The target is a DUF1993 domain-containing protein from saccharomyceta, possibly a single domain of it.

Target sequence: MSTPLYDYSVPTFIKGLKALSNILQKAADFAQEKGIAVDEVVGWKLAEDMLPVSFQVQTASNVAKNSLPRIAGYEENPIEDNEKTVAELQARIAKTIEMLEKAEASQFAGKEKNEVKIQAGPKLLEFEAQSYLTNFALPNFYFHLTTAYAIFRSKGVQLGKFDYLVPFIQ

Starting minibinder sequence: NSDEEALLELALLFYRYRNSDDEDDRKKYAKKMKKIFKEKFGIDKSPVYAVELAGEVVSFYLEFNPKHKEIAKKAAQ

A model of the two together, with the target as the first chain:
Amino acid sequence: MSTPLYDYSVPTFIKGLKALSNILQKAADFAQEKGIAVDEVVGWKLAEDMLPVSFQVQTASNVAKNSLPRIAGYEENPIEDNEKTVAELQARIAKTIEMLEKAEASQFAGKEKNEVKIQAGPKLLEFEAQSYLTNFALPNFYFHLTTAYAIFRSKGVQLGKFDYLVPFIQ
Amino acid sequence: NSDEEALLELALLFYRYRNSDDEDDRKKYAKKMKKIFKEKFGIDKSPVYAVELAGEVVSFYLEFNPKHKEIAKKAAQ
Repeated sequence: MSTPLYDYSVPTFIKGLKALSNILQKAADFAQEKGIAVDEVVGWKLAEDMLPVSFQVQTASNVAKNSLPRIAGYEENPIEDNEKTVAELQARIAKTIEMLEKAEASQFAGKEKNEVKIQAGPKLLEFEAQSYLTNFALPNFYFHLTTAYAIFRSKGVQLGKFDYLVPFIQ
Repeated sequence: NSDEEALLELALLFYRYRNSDDEDDRKKYAKKMKKIFKEKFGIDKSPVYAVELAGEVVSFYLEFNPKHKEIAKKAAQ
């Protein structure tokens, strides 16, 4: 038996990570078609003062995988943020999905009021696990997933909204 | 003021970490970020986690900040 805390976290993050992998692959294919070195896509950004695709992927991955220790009490399992290639970023996404797939719905039961603290620079943000998920983790995850999409779209990658949505609606 | 100086130093280290191709240099920068988080903000987490936190600092506070653009330039060499 699963709970909303599990249902809106683990399977939701998996679907979003599949969307991220899909749009990253389309960006790589586009670069190859245009004669652009494929691994340049990981450095693309929307604006000079924004962080690149590699950061967007790494952060979406971190938000997704950190839901396991933060919400459900799993042991922390950090992944170094050192990817320089599309292949490395795809491997990171696949590893993150694998970690989430090992999570059990029963481990989330009764955890809705677990304390979660996030250090946002000088400010300490405090949540319960349910509010952490709905008010911080999901918005943050979608922010970085959508930013990656927007970067690729701004570079001319032929993406539509359906490319983003397919893993969620299947 | 002292918090702002720490945040700007974290940003510099974060950009140098990301711009480095040398694993030993990245480990050094991550350890420095860990030390700042522990000493200034009371967060005693691994160097890998400190890099994650520094990235959030840049994303939350320092994008669109003119001081941030100068720090990114310094880190890029």

Binding was never measured, and every structure and outcome described here was computed.

## Variant 1: Tyr15Val + Phe41Ala + Lys45Glu

In the starting binder, Tyr15 on helix 1 packed against target Leu51, Phe41 on helix 2 lay on target Gly121 and Pro122, and loop residue Lys45 formed a salt bridge with target Glu76. With these swaps, the binder was predicted to hold the target far more loosely, so the starting design stood.

Val15 had no lasting contact, Ala41 touched target Gln119 instead, and Glu45 put a negative charge near target Glu76. Both lost aromatic packing and charge repulsion could have contributed.

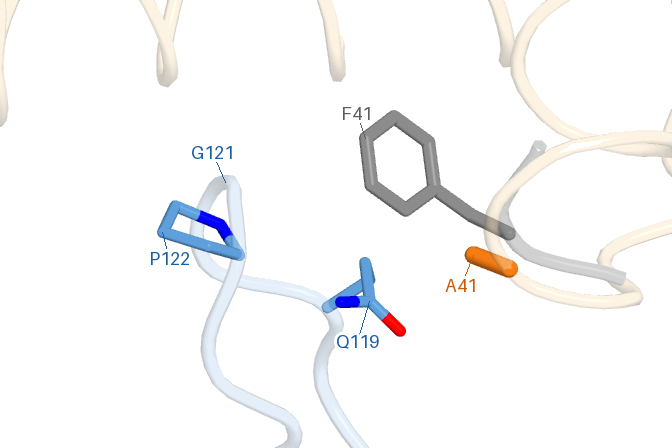
Phe41Ala is shown with target Gln119, Gly121 and Pro122, with the old side chain gray, the new one orange and the target's residues blue. These views use one predicted model apiece and draw its polar contacts as dashes; the text goes by what most predictions agree on, which may be fewer bonds.

## Variant 2: Phe14Leu + Tyr17Lys + Gly55Ala

On binder helix 1, Phe14 rested on target Leu51 and Phe55, while Tyr17 grazed target Glu80, Asp81 and Asn82. Binder Gly55, on helix 3, brushed the same residues as Phe14. These swaps yielded a much looser predicted binder and were dropped.

The complex could not be modelled reliably, leaving no new contacts to interpret. Reshaping the fit around target Leu51 and Phe55 may have been costly, but no single swap can be blamed.

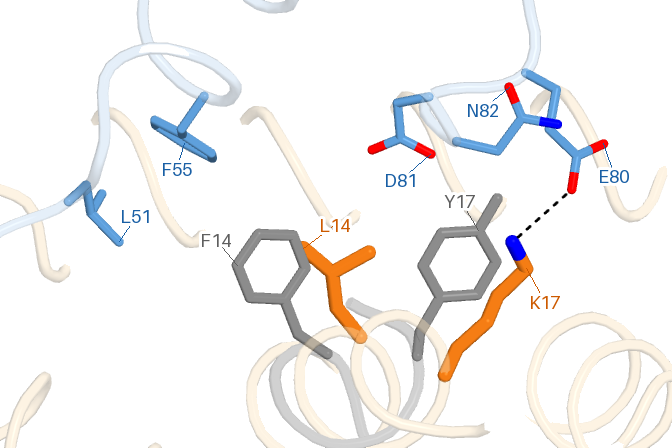
Tyr17Lys and Phe14Leu are shown with target Leu51, Phe55, Glu80, Asp81 and Asn82.

## Variant 3: Phe64Gly

Binder loop residue Phe64 packed against target Met50 and hydrogen-bonded through its backbone to target Asp49. In this variant, the predicted interaction was strengthened, making it the best design so far.

Gly64 kept the hydrogen bond and gave up the packing, so the contacts do not explain the gain. Glycine can adopt backbone angles that strain other residues, which may have let the loop settle more comfortably.

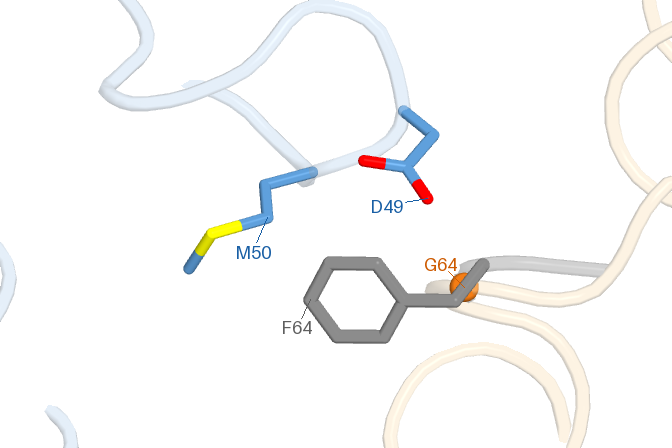
Phe64Gly is shown with target Asp49 and Met50.

## Variant 4: Lys45His

Binder Lys45 reached from its loop to pair with target Glu76. The variant seemed, in the prediction, to bind about as strongly as the best design so far, and was not kept.

His45 made no persistent contact, which suggests that the salt bridge was worth little. Exposed charge pairs often are, because water competes for both partners.

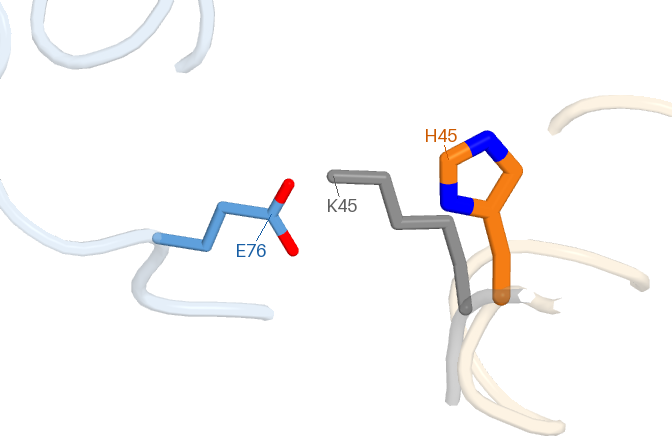
Lys45His is shown with target Glu76.

## Variant 5: Ser46His + Val48Arg + Phe60Ile

Binder loop residue Ser46 skimmed target Pro78. On helix 3, Val48 packed against that proline, and Phe60 against target Ala120 and Phe136. Predicted binding matched the best design so far, which stayed in place.

His46 and Arg48 both packed against target Pro78, and Arg48 formed a salt bridge with target Glu80, as did binder Arg26. Ile60 only grazed target Ala120. Gains and losses may have cancelled, or none mattered much.

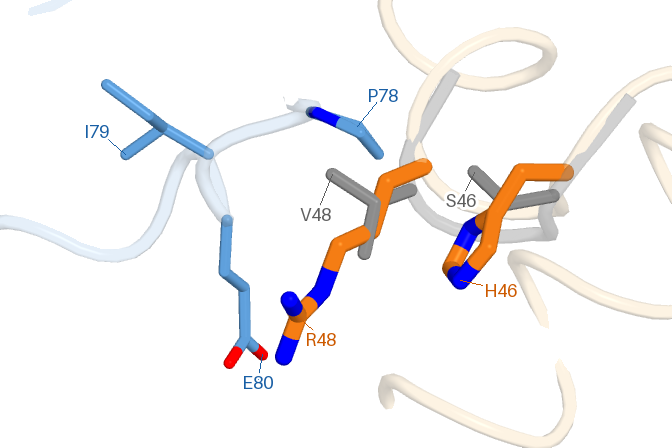
Val48Arg and Ser46His are shown with target Pro78, Ile79 and Glu80.

## Variant 6: Glu63Asn

Binder loop residue Glu63 lay against target Met50 and hydrogen-bonded to the backbone of target Leu51. The swap gave a looser predicted binder and was discarded.

Asn63 made only glancing contact with target Asp49, Met50 and Leu51. Asparagine is a carbon shorter and uncharged, so it probably lacked the reach to keep both the packing and the hydrogen bond.

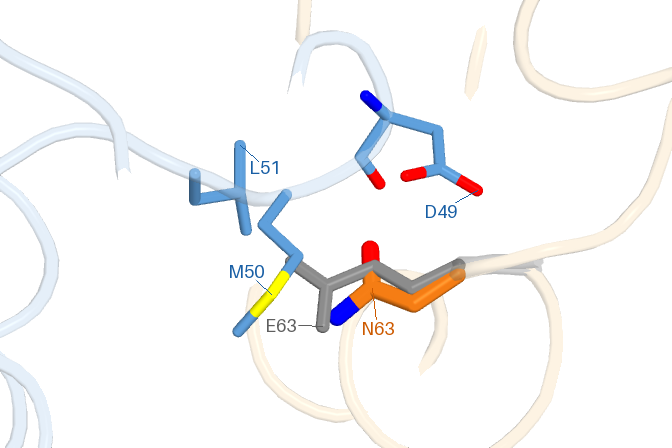
Glu63Asn is shown with target Asp49, Met50 and Leu51.

## Variant 7: Phe41Gln

Phe41, on binder helix 2, covered target Gln119, Gly121 and Pro122. In this variant, the computed interaction was greatly weakened, and phenylalanine was retained.

No dependable binding pose emerged. Glycine and proline offer a surface well suited to an aromatic ring, which a flexible, polar glutamine probably covers poorly. Alanine here had also been part of a much weaker prediction.

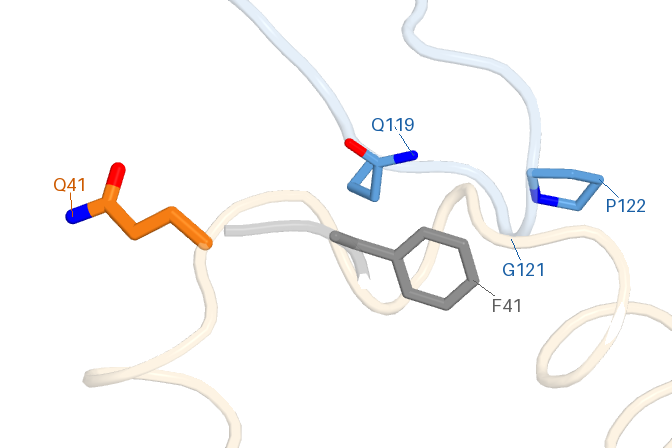
Phe41Gln, laid onto the earlier design's pose, is shown with target Gln119, Gly121 and Pro122.

## Variant 8: Ser46Leu

Binder loop residue Ser46 made only light contact with target Pro78. The variant was predicted to bind far less strongly than the best design so far, and was set aside.

Its placement on the target was too uncertain for contacts to explain the loss. Size alone is an unlikely cause, since histidine was tolerated in variant 5. Both serine and histidine can hydrogen-bond, so the loop may need a polar residue.

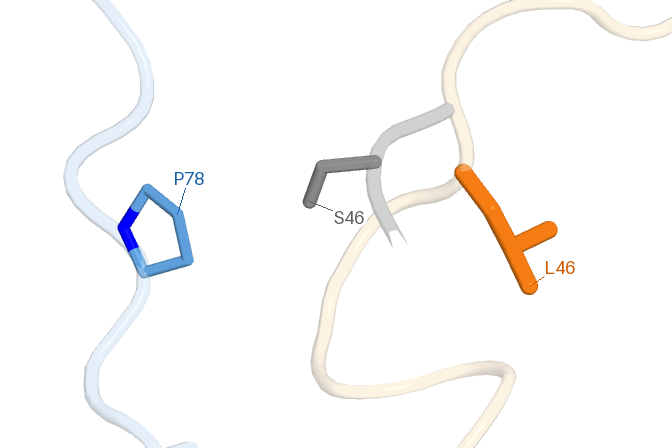
Ser46Leu, laid onto the earlier design's pose, is shown with target Pro78.

## Variant 9: Gly55Leu

Gly55, on binder helix 3, lightly touched target Leu51 and Phe55. With leucine there, the binder was expected to hold the target far more loosely, so glycine stayed.

Leu55 packed against target Phe55, Thr59 and Asp81, and binder Glu52 gained contacts with target Pro78 and Ile79, but binder Phe14 lost target Leu51. The side chain probably acted as a wedge where the helix needed to lie close. New contacts need not mean a better fit.

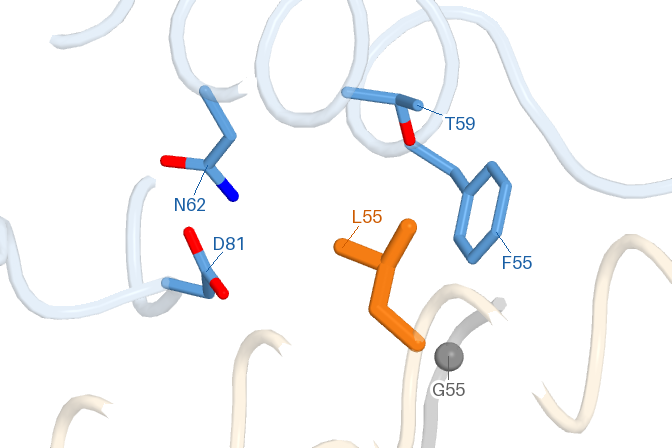
Gly55Leu is shown with target Phe55, Thr59, Asn62 and Asp81.

## Variant 10: Tyr17Lys + Glu56Asp + Ser59Ala

Binder Tyr17 brushed target Glu80, Asp81 and Asn82. On helix 3, Glu56 skimmed target Thr59, Asn140 and His144, and Ser59 packed against target Phe55. These swaps produced a looser predicted binder and were not adopted.

Lys17 gained a salt bridge to target Asp81 and a hydrogen bond to target Asn82, while Ala59 kept its packing. Asp56 lost touch with the target, and binder Phe41 slipped off target Gly121. The new polar bonds apparently could not compensate, though the responsible swap is unclear.

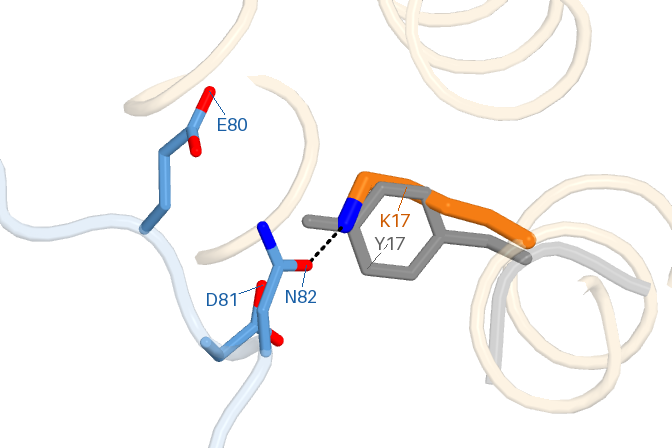
Tyr17Lys is shown with target Glu80, Asp81 and Asn82.

## Variant 11: Val57Ile + Asn65Thr + His68Phe

Val57, on binder helix 3, grazed target Gly121. Binder loop residue Asn65 brushed target Asp49, against which His68 on helix 4 packed. In this variant, the modelled interaction was strengthened, and it became the best design so far.

Ile57 packed against target Gly121, Thr65 still only brushed target Asp49, and Phe68 spread across target Asp49, Met50 and Leu51. Binder Gly64 now bonded to the backbone of target Asp49, and binder Lys69 packed against that residue. Fuller nonpolar coverage plausibly helped, although no swap was tested alone.

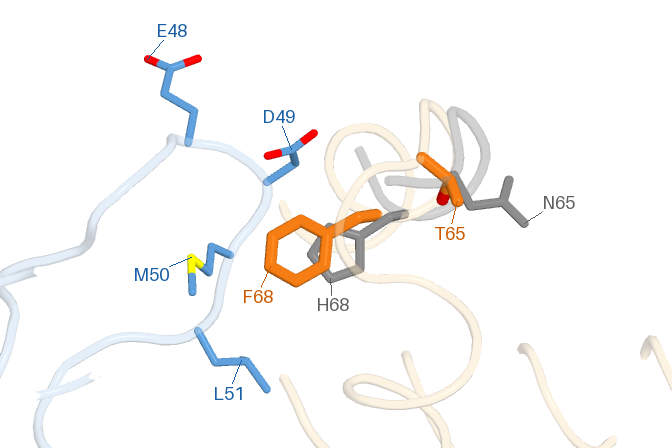
His68Phe and Asn65Thr are shown with target Glu48, Asp49, Met50 and Leu51.

## Variant 12: Arg26Glu

Arg26, on binder helix 2, rested against target Asn82. The variant appeared about equal in predicted strength to the best design so far, and was not carried forward.

Glu26 hydrogen-bonded to target Asn82 and formed a salt bridge with target Lys84. However, binder Arg18 and Ser20 lost backbone hydrogen bonds with that lysine, and binder Phe14 left target Leu51. The result looked like an even trade.

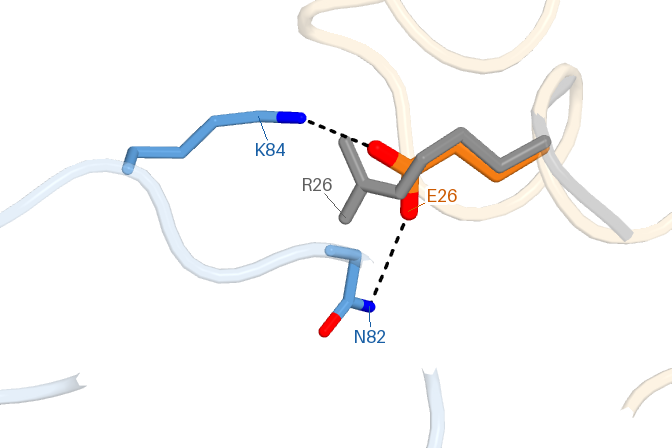
Arg26Glu is shown with target Asn82 and Lys84.

## Variant 13: Ser59Gly + Tyr61Leu + Lys69Arg

Binder Ser59 lay against target Phe55, while Tyr61, also on helix 3, packed against target Ala120 and Pro122 and hydrogen-bonded to the alanine's backbone. Lys69 on helix 4 touched target Asp49 and paired with target Glu48. Predicted binding was far looser, and the swaps were dropped.

Gly59 and Leu61 had no stable contacts, and Arg69 moved the salt bridge to target Asp49. Binder Val58 lost target Leu51, and binder Phe60 lost target Ala120. Helix 3 probably lost much of its grip, since leucine lacks tyrosine's ring and hydroxyl, and glycine tends to destabilize helices.

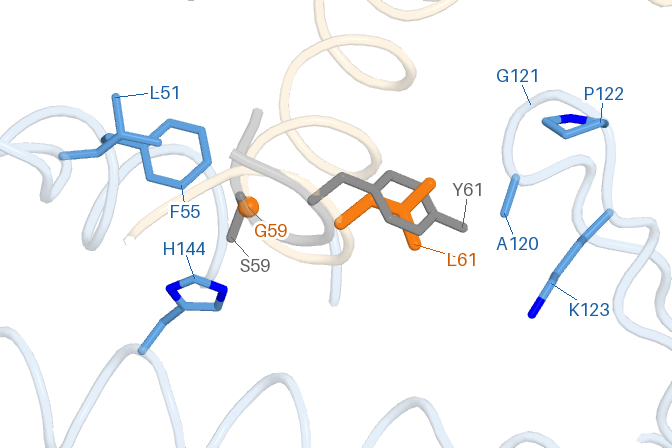
Tyr61Leu and Ser59Gly are shown with target Leu51, Phe55, Ala120, Gly121, Pro122, Lys123 and His144.

## Variant 14: Ser59Ala + Gly64Lys + Lys69Gln

Binder Ser59 touched target Phe55, Gly64 shared a backbone hydrogen bond with target Asp49, and Lys69 formed a salt bridge with target Glu48. These swaps yielded a much looser computed binder and were rejected.

Ala59 kept its packing and Gln69 hydrogen-bonded to target Asp49, but Lys64 lost contact. Binder Val58 and Glu63 also stopped packing against target Leu51. A loop that prefers glycine would fit both this result and variant 3, though the other swaps may share the blame.

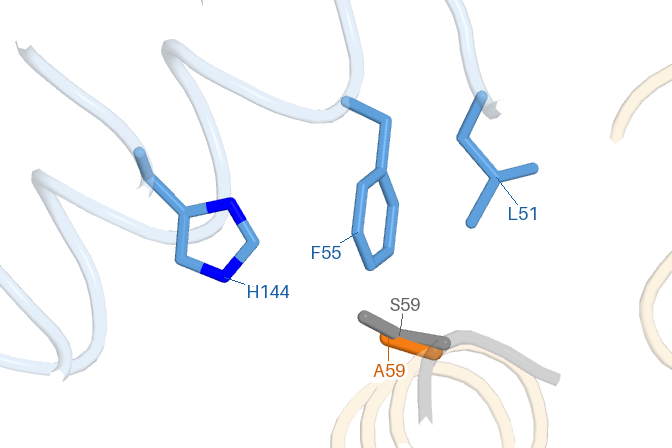
Ser59Ala is shown with target Leu51, Phe55 and His144.

## Variant 15: Arg26Glu + Phe60Leu + Ala72Glu

Binder Arg26 leaned on target Asn82, and Phe60 on target Ala120 and Phe136. Ala72, on helix 4, had no regular contact. In this variant, the predicted interaction was strengthened, and it became the best design so far.

Glu26 again engaged target Asn82 and Lys84, Leu60 merely grazed target Ala120, and Glu72 formed a salt bridge with target Lys45. Since Arg26Glu alone had made little difference, the gain probably involved the other swaps. The new charge pair at binder position 72 is an appealing but unproven explanation.

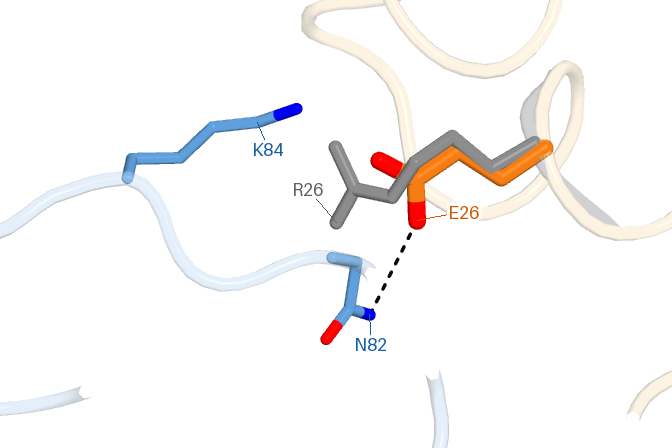
Arg26Glu is shown with target Asn82 and Lys84.

## Variant 16: Asp24Lys + Ile43Val + Val48Thr

Asp24, on binder helix 2, had no settled contact. Binder loop residue Ile43 packed against target Gln119, and Val48 against target Pro78 and Glu80. The variant was expected to bind about as strongly as the best design so far, which was retained.

Lys24 remained free, while Val43 and Thr48 kept the old contacts, probably because they preserve a similar branched shape. Binder Tyr61 lost its packing on target Ala120 without an evident net cost.

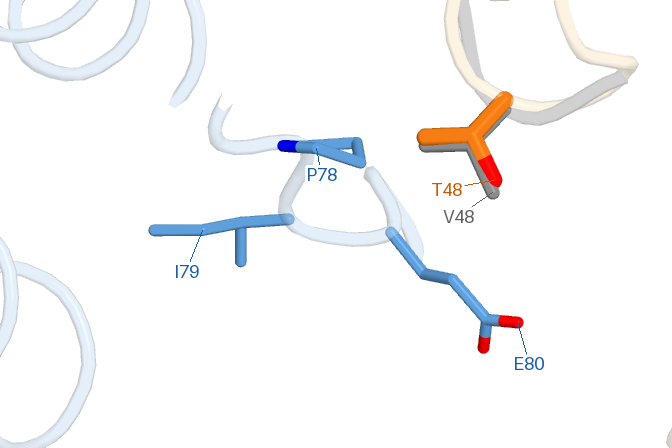
Val48Thr is shown with target Pro78, Ile79 and Glu80.

## Variant 17: Leu7Ala + Gly55Ser + Glu72Gly

Leu7, on binder helix 1, packed against target Pro122. Binder Gly55 skimmed target Leu51 and Phe55, and Glu72 paired with target Lys45. This binder was predicted to hold the target far more loosely and was discarded.

Ala7 touched target Gly121 instead, Ser55 grazed target Phe55, Asn62 and Asp81, and Gly72 lost the salt bridge. Binder Phe14 and Val58 both left target Leu51, and binder Tyr49 lost its hydrogen bond to target Arg70. The shift resembled the wedging suspected in variant 9, although any of the swaps could have contributed.

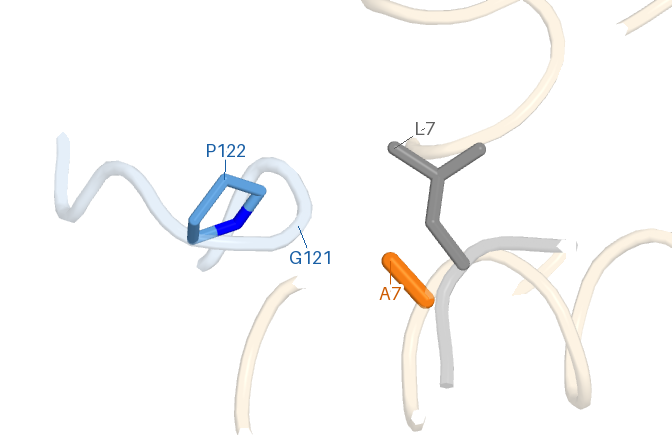
Leu7Ala is shown with target Gly121 and Pro122.

## Variant 18: Phe14Val + Arg18Ala + Glu52Ile

On binder helix 1, Phe14 covered target Leu51 and Phe55, while Arg18 lay on target Phe55 and hydrogen-bonded to target Ser54, Gln58 and Lys84. Glu52 on helix 3 touched target Asn62 and hydrogen-bonded to target Asn66. The swaps gave a far looser predicted binder and were not kept.

Val14 lost contact, Ala18 retained only its backbone bond to target Lys84, and Ile52 packed against target Asn62 and Pro78 without hydrogen bonding. Uncovering the hydrophobic patch while removing nearby polar bonds probably explains the loss.

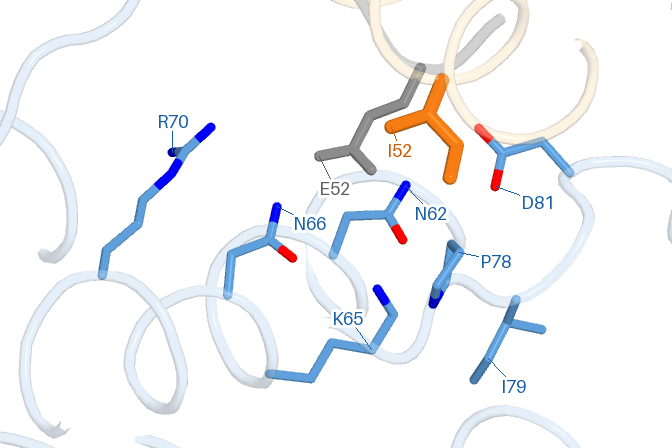
Glu52Ile is shown with target Asn62, Lys65, Asn66, Arg70, Pro78, Ile79 and Asp81.

## The final design

The best design overall was variant 15, carrying Arg26Glu + Val57Ile + Phe60Leu + Phe64Gly + Asn65Thr + His68Phe + Ala72Glu. It was predicted to bind far better than the start, with a confidently modelled interface.

Final sequence: NSDEEALLELALLFYRYRNSDDEDDEKKYAKKMKKIFKEKFGIDKSPVYAVELAGEIVSLYLEGTPKFKEIEKKAAQ

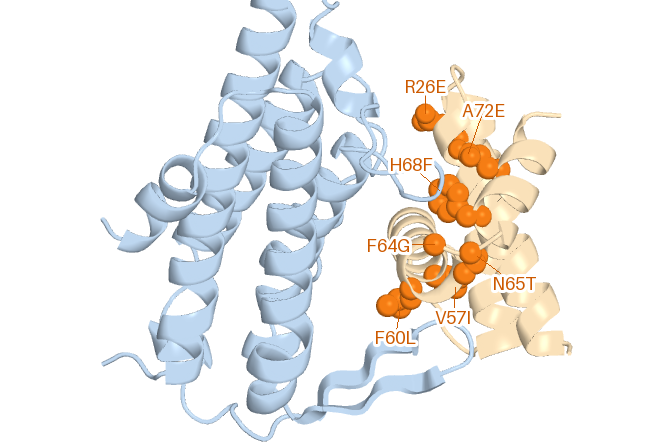
The whole final complex is shown with the target pale blue, the binder pale orange and the side chains that differ from the start as orange spheres.

## What this target wants from a binder

The predictions favor close cover of two target surfaces. The first, around target Met50, Leu51 and Phe55, was served by binder Phe14, Val58, Ser59 and Phe68. It appears to need glycine at binder position 55, a long hydrogen-bond acceptor such as glutamate at 63, and glycine at 64. The second, target Gln119 to Pro122, favors an aromatic ring at binder position 41, supported by Leu7, Ile57 and Tyr61. Single swaps back the choices at binder positions 41, 55, 63 and 64, while the rest rely on combined swaps and contacts.

Among polar contacts, the predictions favor keeping binder Arg18 by target Ser54 and Gln58, Tyr49 by target Arg70, and Glu52 by target Asn66. Binder Glu72 opposite target Lys45 may help, but salt bridges elsewhere often made little difference. Binder positions 26, 43, 48 and 60 tolerated change, as did 45 with histidine.

The swaps to avoid, by these predictions, are those that add a side chain at binder position 55 or 64, shorten Glu63, put leucine at 46, or remove the ring at 41 and probably at 14 and 61.